Side-chain replacements in a nanobody against TusA

An arginine near the end of the chain, a long, positively charged side chain on a β-strand, is the landmark of the site considered here. It belongs to the target, the bacterial sulfurtransferase TusA. All structures and binding outcomes below are computed, not measured.

Target sequence: MSGEQKQVNRELDVRGAKCPMPIVRARQEVQRMAVGEVLRVVATDPGSVNDFKGWVQTAKNVELVKQEETIDANGQRLYIHYLRRIA

Starting nanobody sequence: EVQVVESGGGLVQPGGSLRLSCAASGFTSDIVMNDIAWYRQAPGNQHERVAIIFNSGKAHYPDSVKGRFTISRDNAKNTGYLQMNSLKSEDTAVYYCARGVLGPGASSFDRYWGQGTQVTVSS

A model of the two together, with the target as the first chain:
């Protein structure tokens, strides 16, 4: 099979959860993923931005690929964290 | 248009070695993830991933090739390599290089690969 093929990221919805629950949930989900898979985490806690940065500095099995901020249809600010299992 | 071209395949005896190359071009400068992976497919089988190397340089291998295959990358040349040592007849397959990139604003990621290079291990 050659050429471009899109893959769906695995998603985790942790809106409404506060420190440390976004990290706890993300760690659990990473353990269920194959190496190389990407997890898209959707959070509302602004503290999650630094929490995920801190977690991946010490974790040996995950890297933080990207973080973004966006606003949903209701005006709620969202913090999106893309994690890749690497071991 | 993204292009991925594999090369370096051939016929080799059991116990021999080959080095595969994976050249890519046409990526935009705004990609945030650029994994290099090698897959193989023997007739009648599904694709099997035999190596992946991440942006960090960390690599992962399945047990079937661990210790025999080594993946590496040269980012300046946008090229990946697969060094295959101690080859066995069961390594006979078409080998495909795949590049996984995360697109802008993506809820998905893109995978690009080429037409493959044949590796045949027989006496």
């Amino acid at each position: 099979m050659s050429g471009e093929q899109k893959q769906v990221n695995r998603e985790l919805d942790v809106r409404g959860a506060k420190c440390p629950m976004p990290i706890v949930r993300a760690r659990q989900e990473v353990q269920r993923m194959a190496v190389g898979e990407v997890l898209r985490v959707v959070a509302t806690d602004p503290g999650s931005v630094n929490d995920f940065k801190g977690w991946v500095q010490t974790a040996k099995n995950v890297e933080l690929v990207k973080q973004e901020e966006t606003i949903d249809a209701n005006g709620q600010r969202l913090y999106i964290h893309y994690l890749r299992r690497i071991a | 248009e993204v292009q991925v071209v594999e090369s370096g395949g051939g016929l080799v005896q059991p116990g021999g070695s080959l080095r595969l190359s994976c050249a890519a071009s046409g990526f935009t400068s705004d990609i945030v993830m650029n994994d290099i992976a090698w897959y193989r497919q023997a007739p009648g089988n599904q694709h099997e991933r035999v190596a992946i190397i991440f942006n960090s340089g960390k690599a992962h291998y399945p047990d079937s090739v661990k210790g025999r295959f080594t993946i590496s990358r040269d980012n300046a040349k946008n090229t990946g390599y697969l060094q295959m040592n101690s080859l066995k007849s069961e390594d006979t397959a078409v080998y495909y290089c795949a590049r996984g990139v995360l697109g802008p604003g993506a809820s998905s990621f893109d995978r690009y690969w080429g037409q493959g290079t044949q590796v045949t291990v027989s006496s």

Numbering runs sequentially along each chain, without an antibody scheme. Each variant of the binder is made from, and compared with, the reference: the best design so far.

Will the target be bound less tightly after Leu102Glu in CDR3, the binder's third variable loop?

Prediction: Yes, less tightly, so Leu102 stays. A hydrophobic side chain becomes acidic, but neither design has a reliable placement on the target, so contacts cannot explain the result.

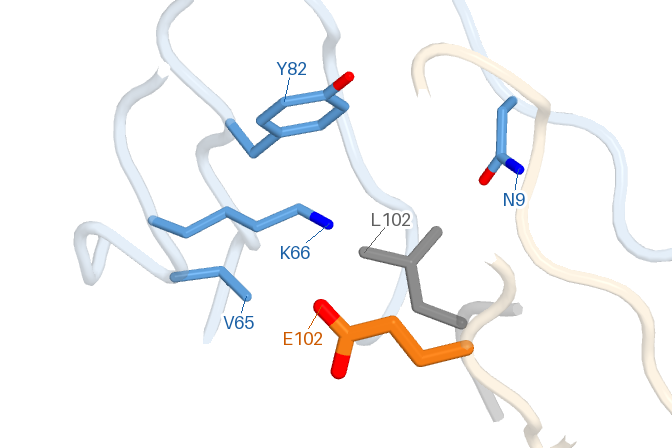
Leu102Glu, with the old side chain gray, the new one orange, and target residues Asn9, Val65, Lys66 and Tyr82 blue. Here and below, any dashes link polar atoms that lie close in one sampled model; the text follows the consensus of the predictions, so the two can differ.

Is binding gained or reduced with Tyr112Trp in CDR3?

Prediction: Gained, and this variant becomes the reference. The binder now takes a defined position, with Trp112 against target Glu4. The broader ring may help packing, though the tyrosine's contacts in the starting design are unknown.

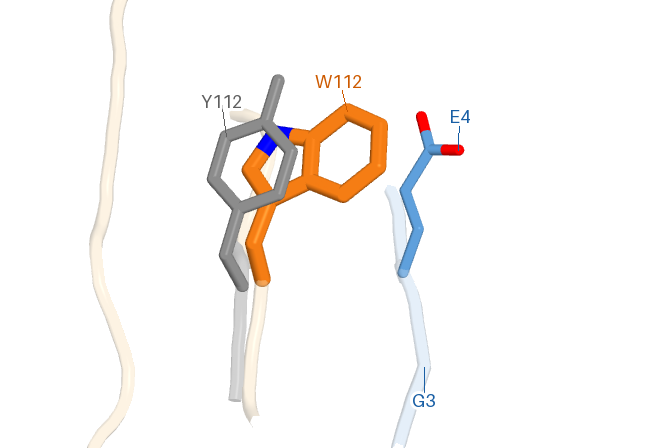
Tyr112Trp beside target Gly3 and Glu4.

Does Leu102Phe strengthen binding to the target?

Prediction: No, binding gets weaker, and leucine is kept. In the reference it rests against target Tyr82, whereas the variant cannot be placed with confidence. Since glutamate also fares worse, this spot may prefer a nonpolar side chain of moderate size.

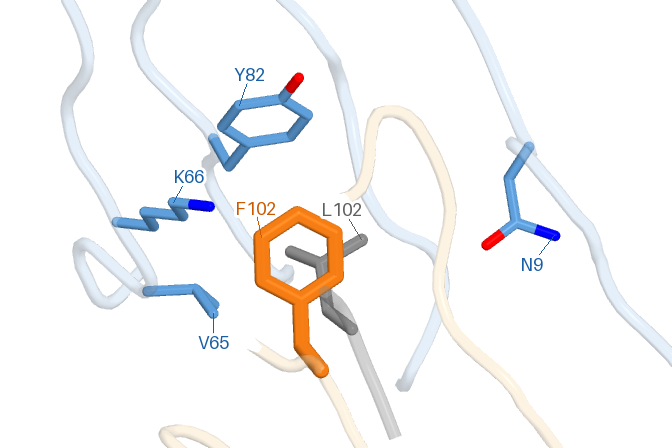
Leu102Phe among target Asn9, Val65, Lys66 and Tyr82.

Will the target be held less tightly after Arg111Ser in CDR3?

Prediction: Yes, less tightly, so Arg111 remains. Its backbone hydrogen-bonds to the backbone of target Gln5, and it also bonds to target Gln7. Serine is probably too short for that second link, and the variant's position is uncertain.

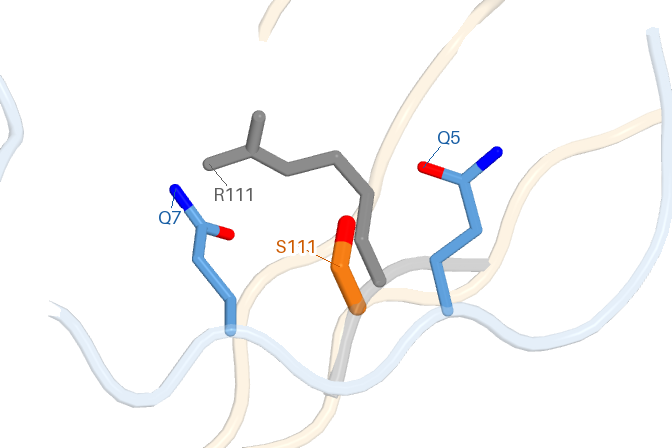
Arg111Ser with target Gln5 and Gln7.

Is binding gained or reduced with Arg111Leu?

Prediction: Reduced, and the reference stands. No dependable complex emerges. Leucine offers more bulk than serine, but its side chain cannot hydrogen-bond to target Gln7, suggesting that bulk alone does not replace arginine.

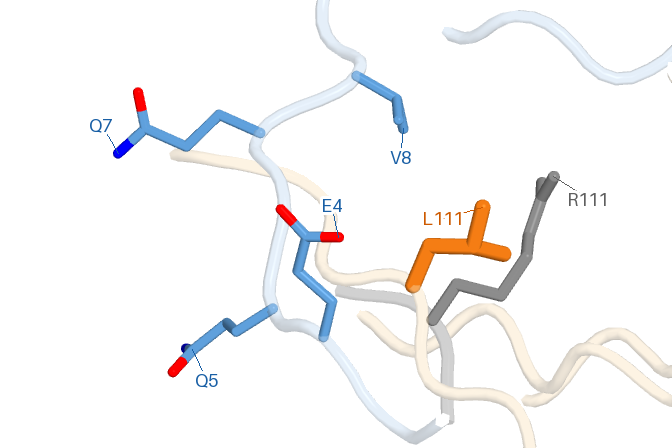
Arg111Leu near target Glu4, Gln5, Gln7 and Val8.

Does Phe109Asp in CDR3 strengthen binding?

Prediction: No, binding gets far weaker, and the replacement is dropped. Binder Phe109 pairs its backbone with target Gln7 and lies against both that residue and target Val38. The variant has no settled placement, plausibly because a small, charged group covers the valine poorly.

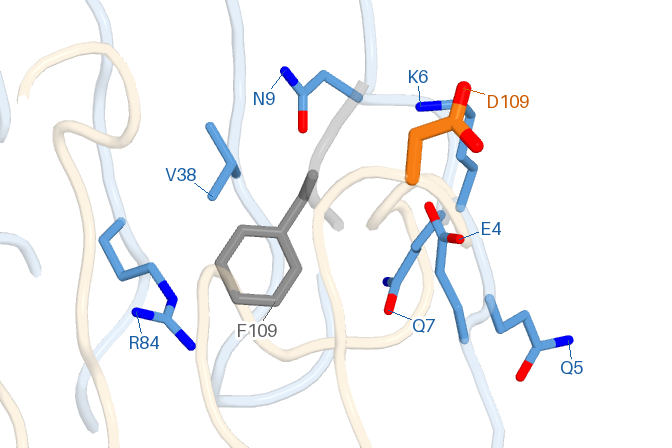
Phe109Asp laid onto the earlier design's pose, near target Gln7, Asn9 and Val38.

Will the target be bound less tightly after Phe109Trp?

Prediction: No, more tightly, and Trp109 joins the reference. It preserves the backbone pairing and the packing with target Gln7 and Val38, and adds a hydrogen bond to target Asn9. An aromatic ring with an NH donor seems to suit this partly polar spot, even though binder Ser107 loses its backbone pairing with that asparagine.

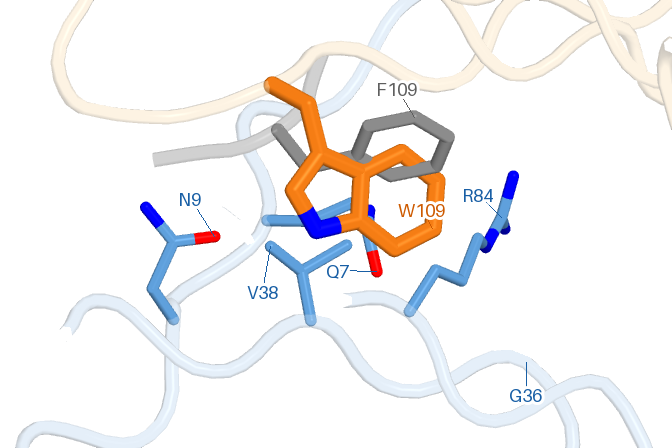
Phe109Trp with target Gln7, Asn9, Gly36, Val38 and Arg84.

Is binding gained or reduced with Phe54Glu in CDR2 together with Trp112Tyr in CDR3?

Prediction: Greatly reduced, so the pair is set aside. In the reference, Phe54 covers target Val35, Gly36, Arg84 and Ile86, while Trp112 touches target Glu4. The variant cannot be reliably positioned. A charge on that largely nonpolar patch could be costly, but this comparison alone cannot separate the replacements.

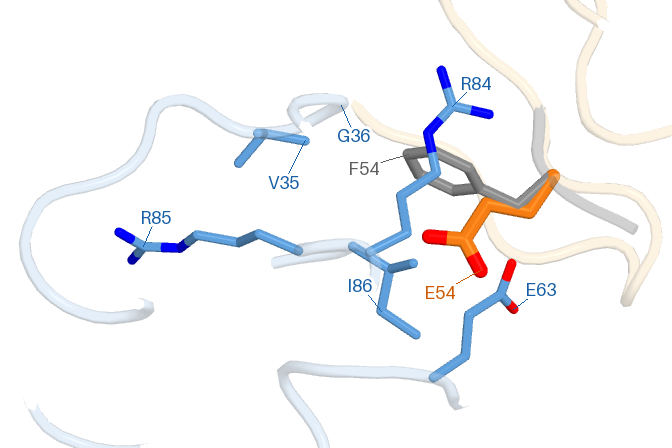
Phe54Glu laid onto the earlier design's pose, facing target Val35, Gly36, Arg84 and Ile86.

Does Asp110Gln in CDR3 strengthen the binder's hold?

Prediction: No, the hold weakens, and Asp110 stays. The aspartate forms a salt bridge with target Lys6 while sitting near the like charge of target Glu4. Glutamine hydrogen-bonds to that glutamate and merely touches the lysine. Binder Trp113 also loses its packing against target Gly3 and Gln5, which may contribute to the decline.

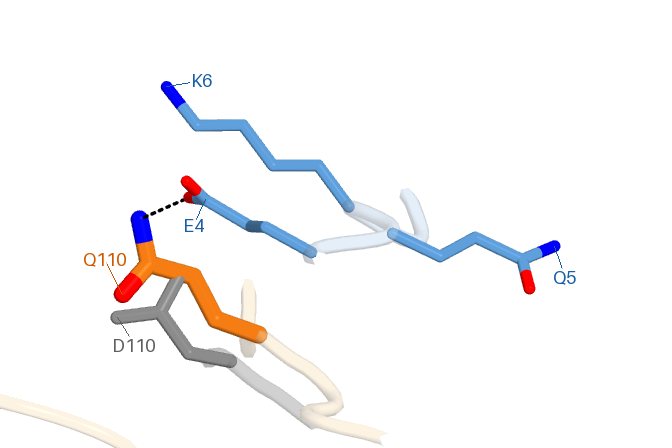
Asp110Gln beside target Glu4, Gln5 and Lys6.

Will the target be bound less tightly after Trp112Tyr alone?

Prediction: No, more tightly, so tyrosine returns to the reference. It lies against target Glu4, as tryptophan does, and adds a hydrogen bond to it. The preference at binder position 112 has reversed now that Trp109 is present, so it appears to depend on context. This variant also points to Phe54Glu as the harmful half of the earlier pair.

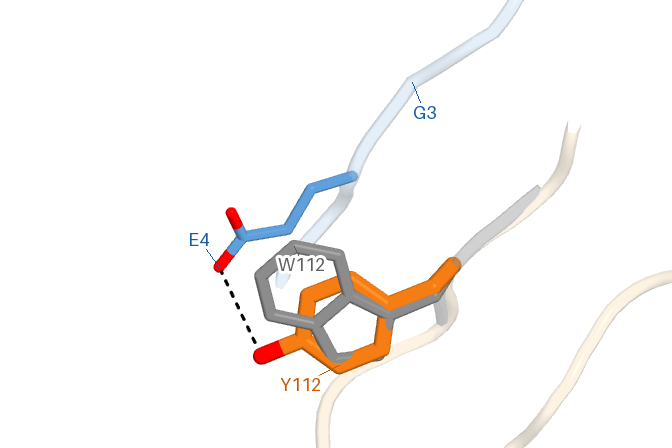
Trp112Tyr next to target Gly3 and Glu4.

Is binding gained or reduced with Arg111Glu?

Prediction: Sharply reduced, and arginine is retained. Its backbone pairing with target Gln5 and packing against Gln7 give way to pairing with target Glu4, close to a like charge, and a salt bridge with target Lys6. Binder Gly103 and Ser107 lose hydrogen bonds to target Lys66 and Asn9, respectively. CDR3 seems to slip along the target strand by a residue, at a cost the salt bridge does not repay.

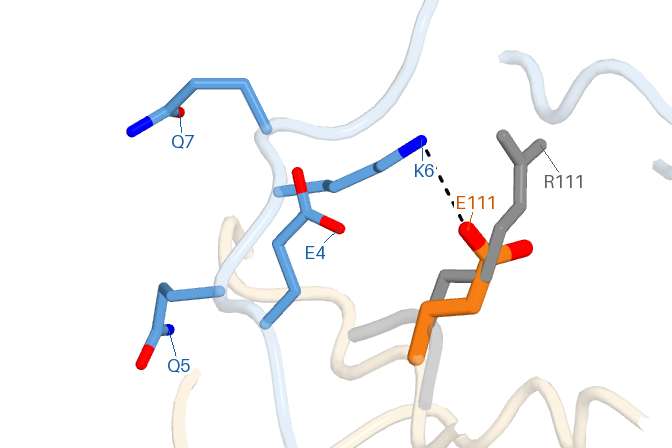
Arg111Glu along target Glu4, Gln5, Lys6 and Gln7.

Does Phe54Ala strengthen binding?

Prediction: No, binding gets much weaker, so Phe54 is kept. Without the ring spanning target Val35, Gly36, Arg84 and Ile86, the binder finds no convincing position. Alanine adds no charge, so losing the large hydrophobic surface appears damaging in itself.

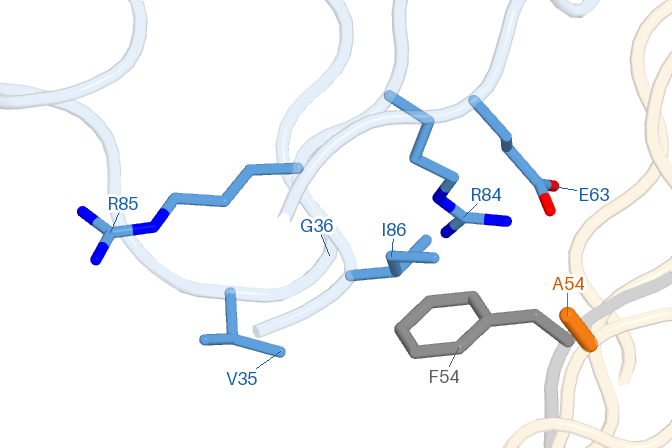
Phe54Ala laid onto the earlier design's pose, with target Val35, Gly36, Arg84 and Ile86.

Will the target be held less tightly after Ser108Tyr in CDR3?

Prediction: Yes, less tightly, and serine stays. Both side chains touch target Lys6. Binder Ala106 gains a hydrogen bond to target Tyr82, but it and binder Pro104 lose theirs to target Lys66, as does binder Lys58 to target Lys60. The bulky ring may distort the loop.

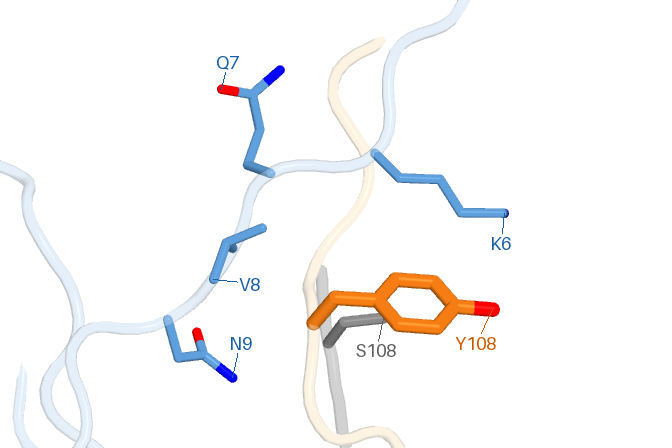
Ser108Tyr near target Lys6, Gln7, Val8 and Asn9.

Is binding gained or reduced with Lys58Asn in CDR2 plus Gly100Glu in CDR3?

Prediction: Greatly reduced, leaving the reference unchanged. Binder Glu100 forms a salt bridge with target Arg84, where glycine has no lasting contact. Asn58 still touches target Ile86 but lacks the longer lysine's hydrogen bond to the backbone of target Lys60. Binder Phe54 also loses contact with target Gly36, and Trp109 its bond to target Asn9. Neither replacement can be blamed alone.

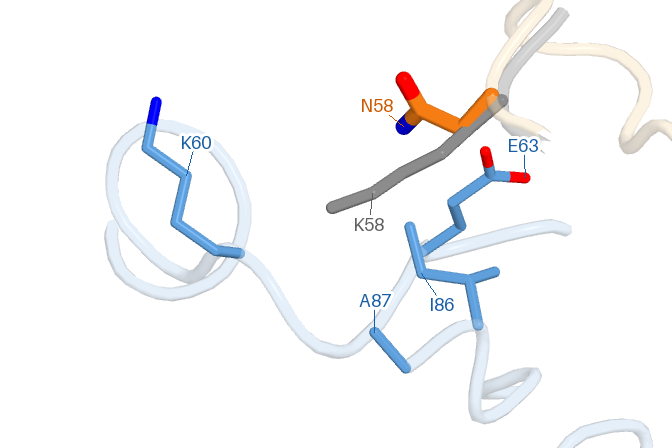
Lys58Asn with target Lys60, Glu63, Ile86 and Ala87.

Does Asp110Tyr strengthen binding?

Prediction: No, binding stays about the same, and the reference keeps aspartate. Tyrosine trades the salt bridge and the nearby repulsion for packing against target Glu4 and Lys6. Binder Trp113 gains a hydrogen bond to target Gln5 but loses contacts with Met1 and Gly3, and binder Ser56 loses its bond to target Glu63. The ring's packing may compensate in a way glutamine cannot.

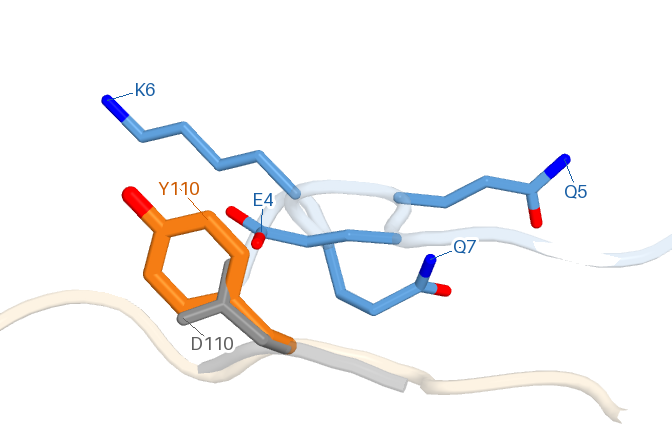
Asp110Tyr alongside target Glu4, Gln5, Lys6 and Gln7.

Will the target be bound less tightly after Asn55Arg in CDR2 plus Gly100Glu in CDR3?

Prediction: No, more tightly, and both enter the reference. Binder Asn55 only grazes target Glu63, whereas the longer arginine hydrogen-bonds to the backbone of target Leu64 and rests against Val65. Glu100 again bridges to target Arg84. Binder Ser56 gains a backbone hydrogen bond to target Glu63 and binder Gln115 meets target Met1, although Trp109 loses its bond to target Asn9. Neither replacement is tested alone, so the credit belongs to the pair.

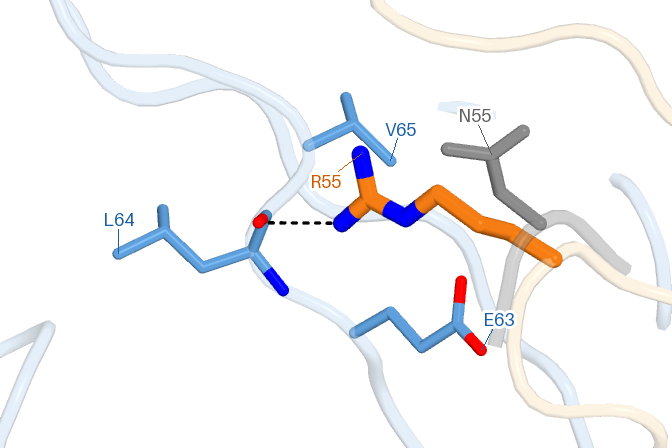
Asn55Arg beside target Glu63, Leu64 and Val65.

The best design overall carries Asn55Arg, Gly100Glu and Phe109Trp. It is predicted to bind far better than the starting nanobody, with moderate confidence in the modelled interface.

Final sequence: EVQVVESGGGLVQPGGSLRLSCAASGFTSDIVMNDIAWYRQAPGNQHERVAIIFRSGKAHYPDSVKGRFTISRDNAKNTGYLQMNSLKSEDTAVYYCAREVLGPGASSWDRYWGQGTQVTVSS

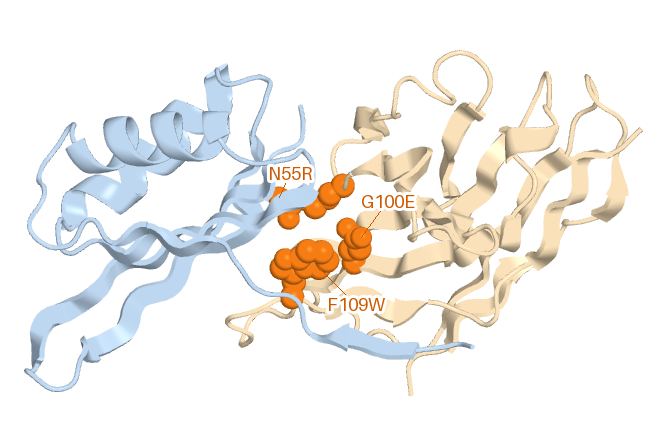
The whole final complex, with the target pale blue, the binder pale orange, and side chains that differ from the start as orange spheres.

The predictions favor a binder whose CDR3 and adjoining framework pair backbone to backbone with the target's N-terminal stretch, through binder positions 109, 111, 113 and 114. They favor tryptophan at 109 over target Val38, arginine at 111 reaching target Gln7 and, once Trp109 is present, tyrosine at 112 beside target Glu4. Position 110 accepts aspartate or tyrosine more readily than glutamine.

Elsewhere on the binder, they favor phenylalanine at 54 on the patch around target Val35 and Ile86, and arginine at 55 combined with glutamate at 100, which meets target Arg84, while Lys58 is retained. They disfavor removing the rings at 54 or 109, putting serine, leucine or especially glutamate at 111, enlarging Ser108 to tyrosine, and exchanging Leu102 for glutamate or phenylalanine.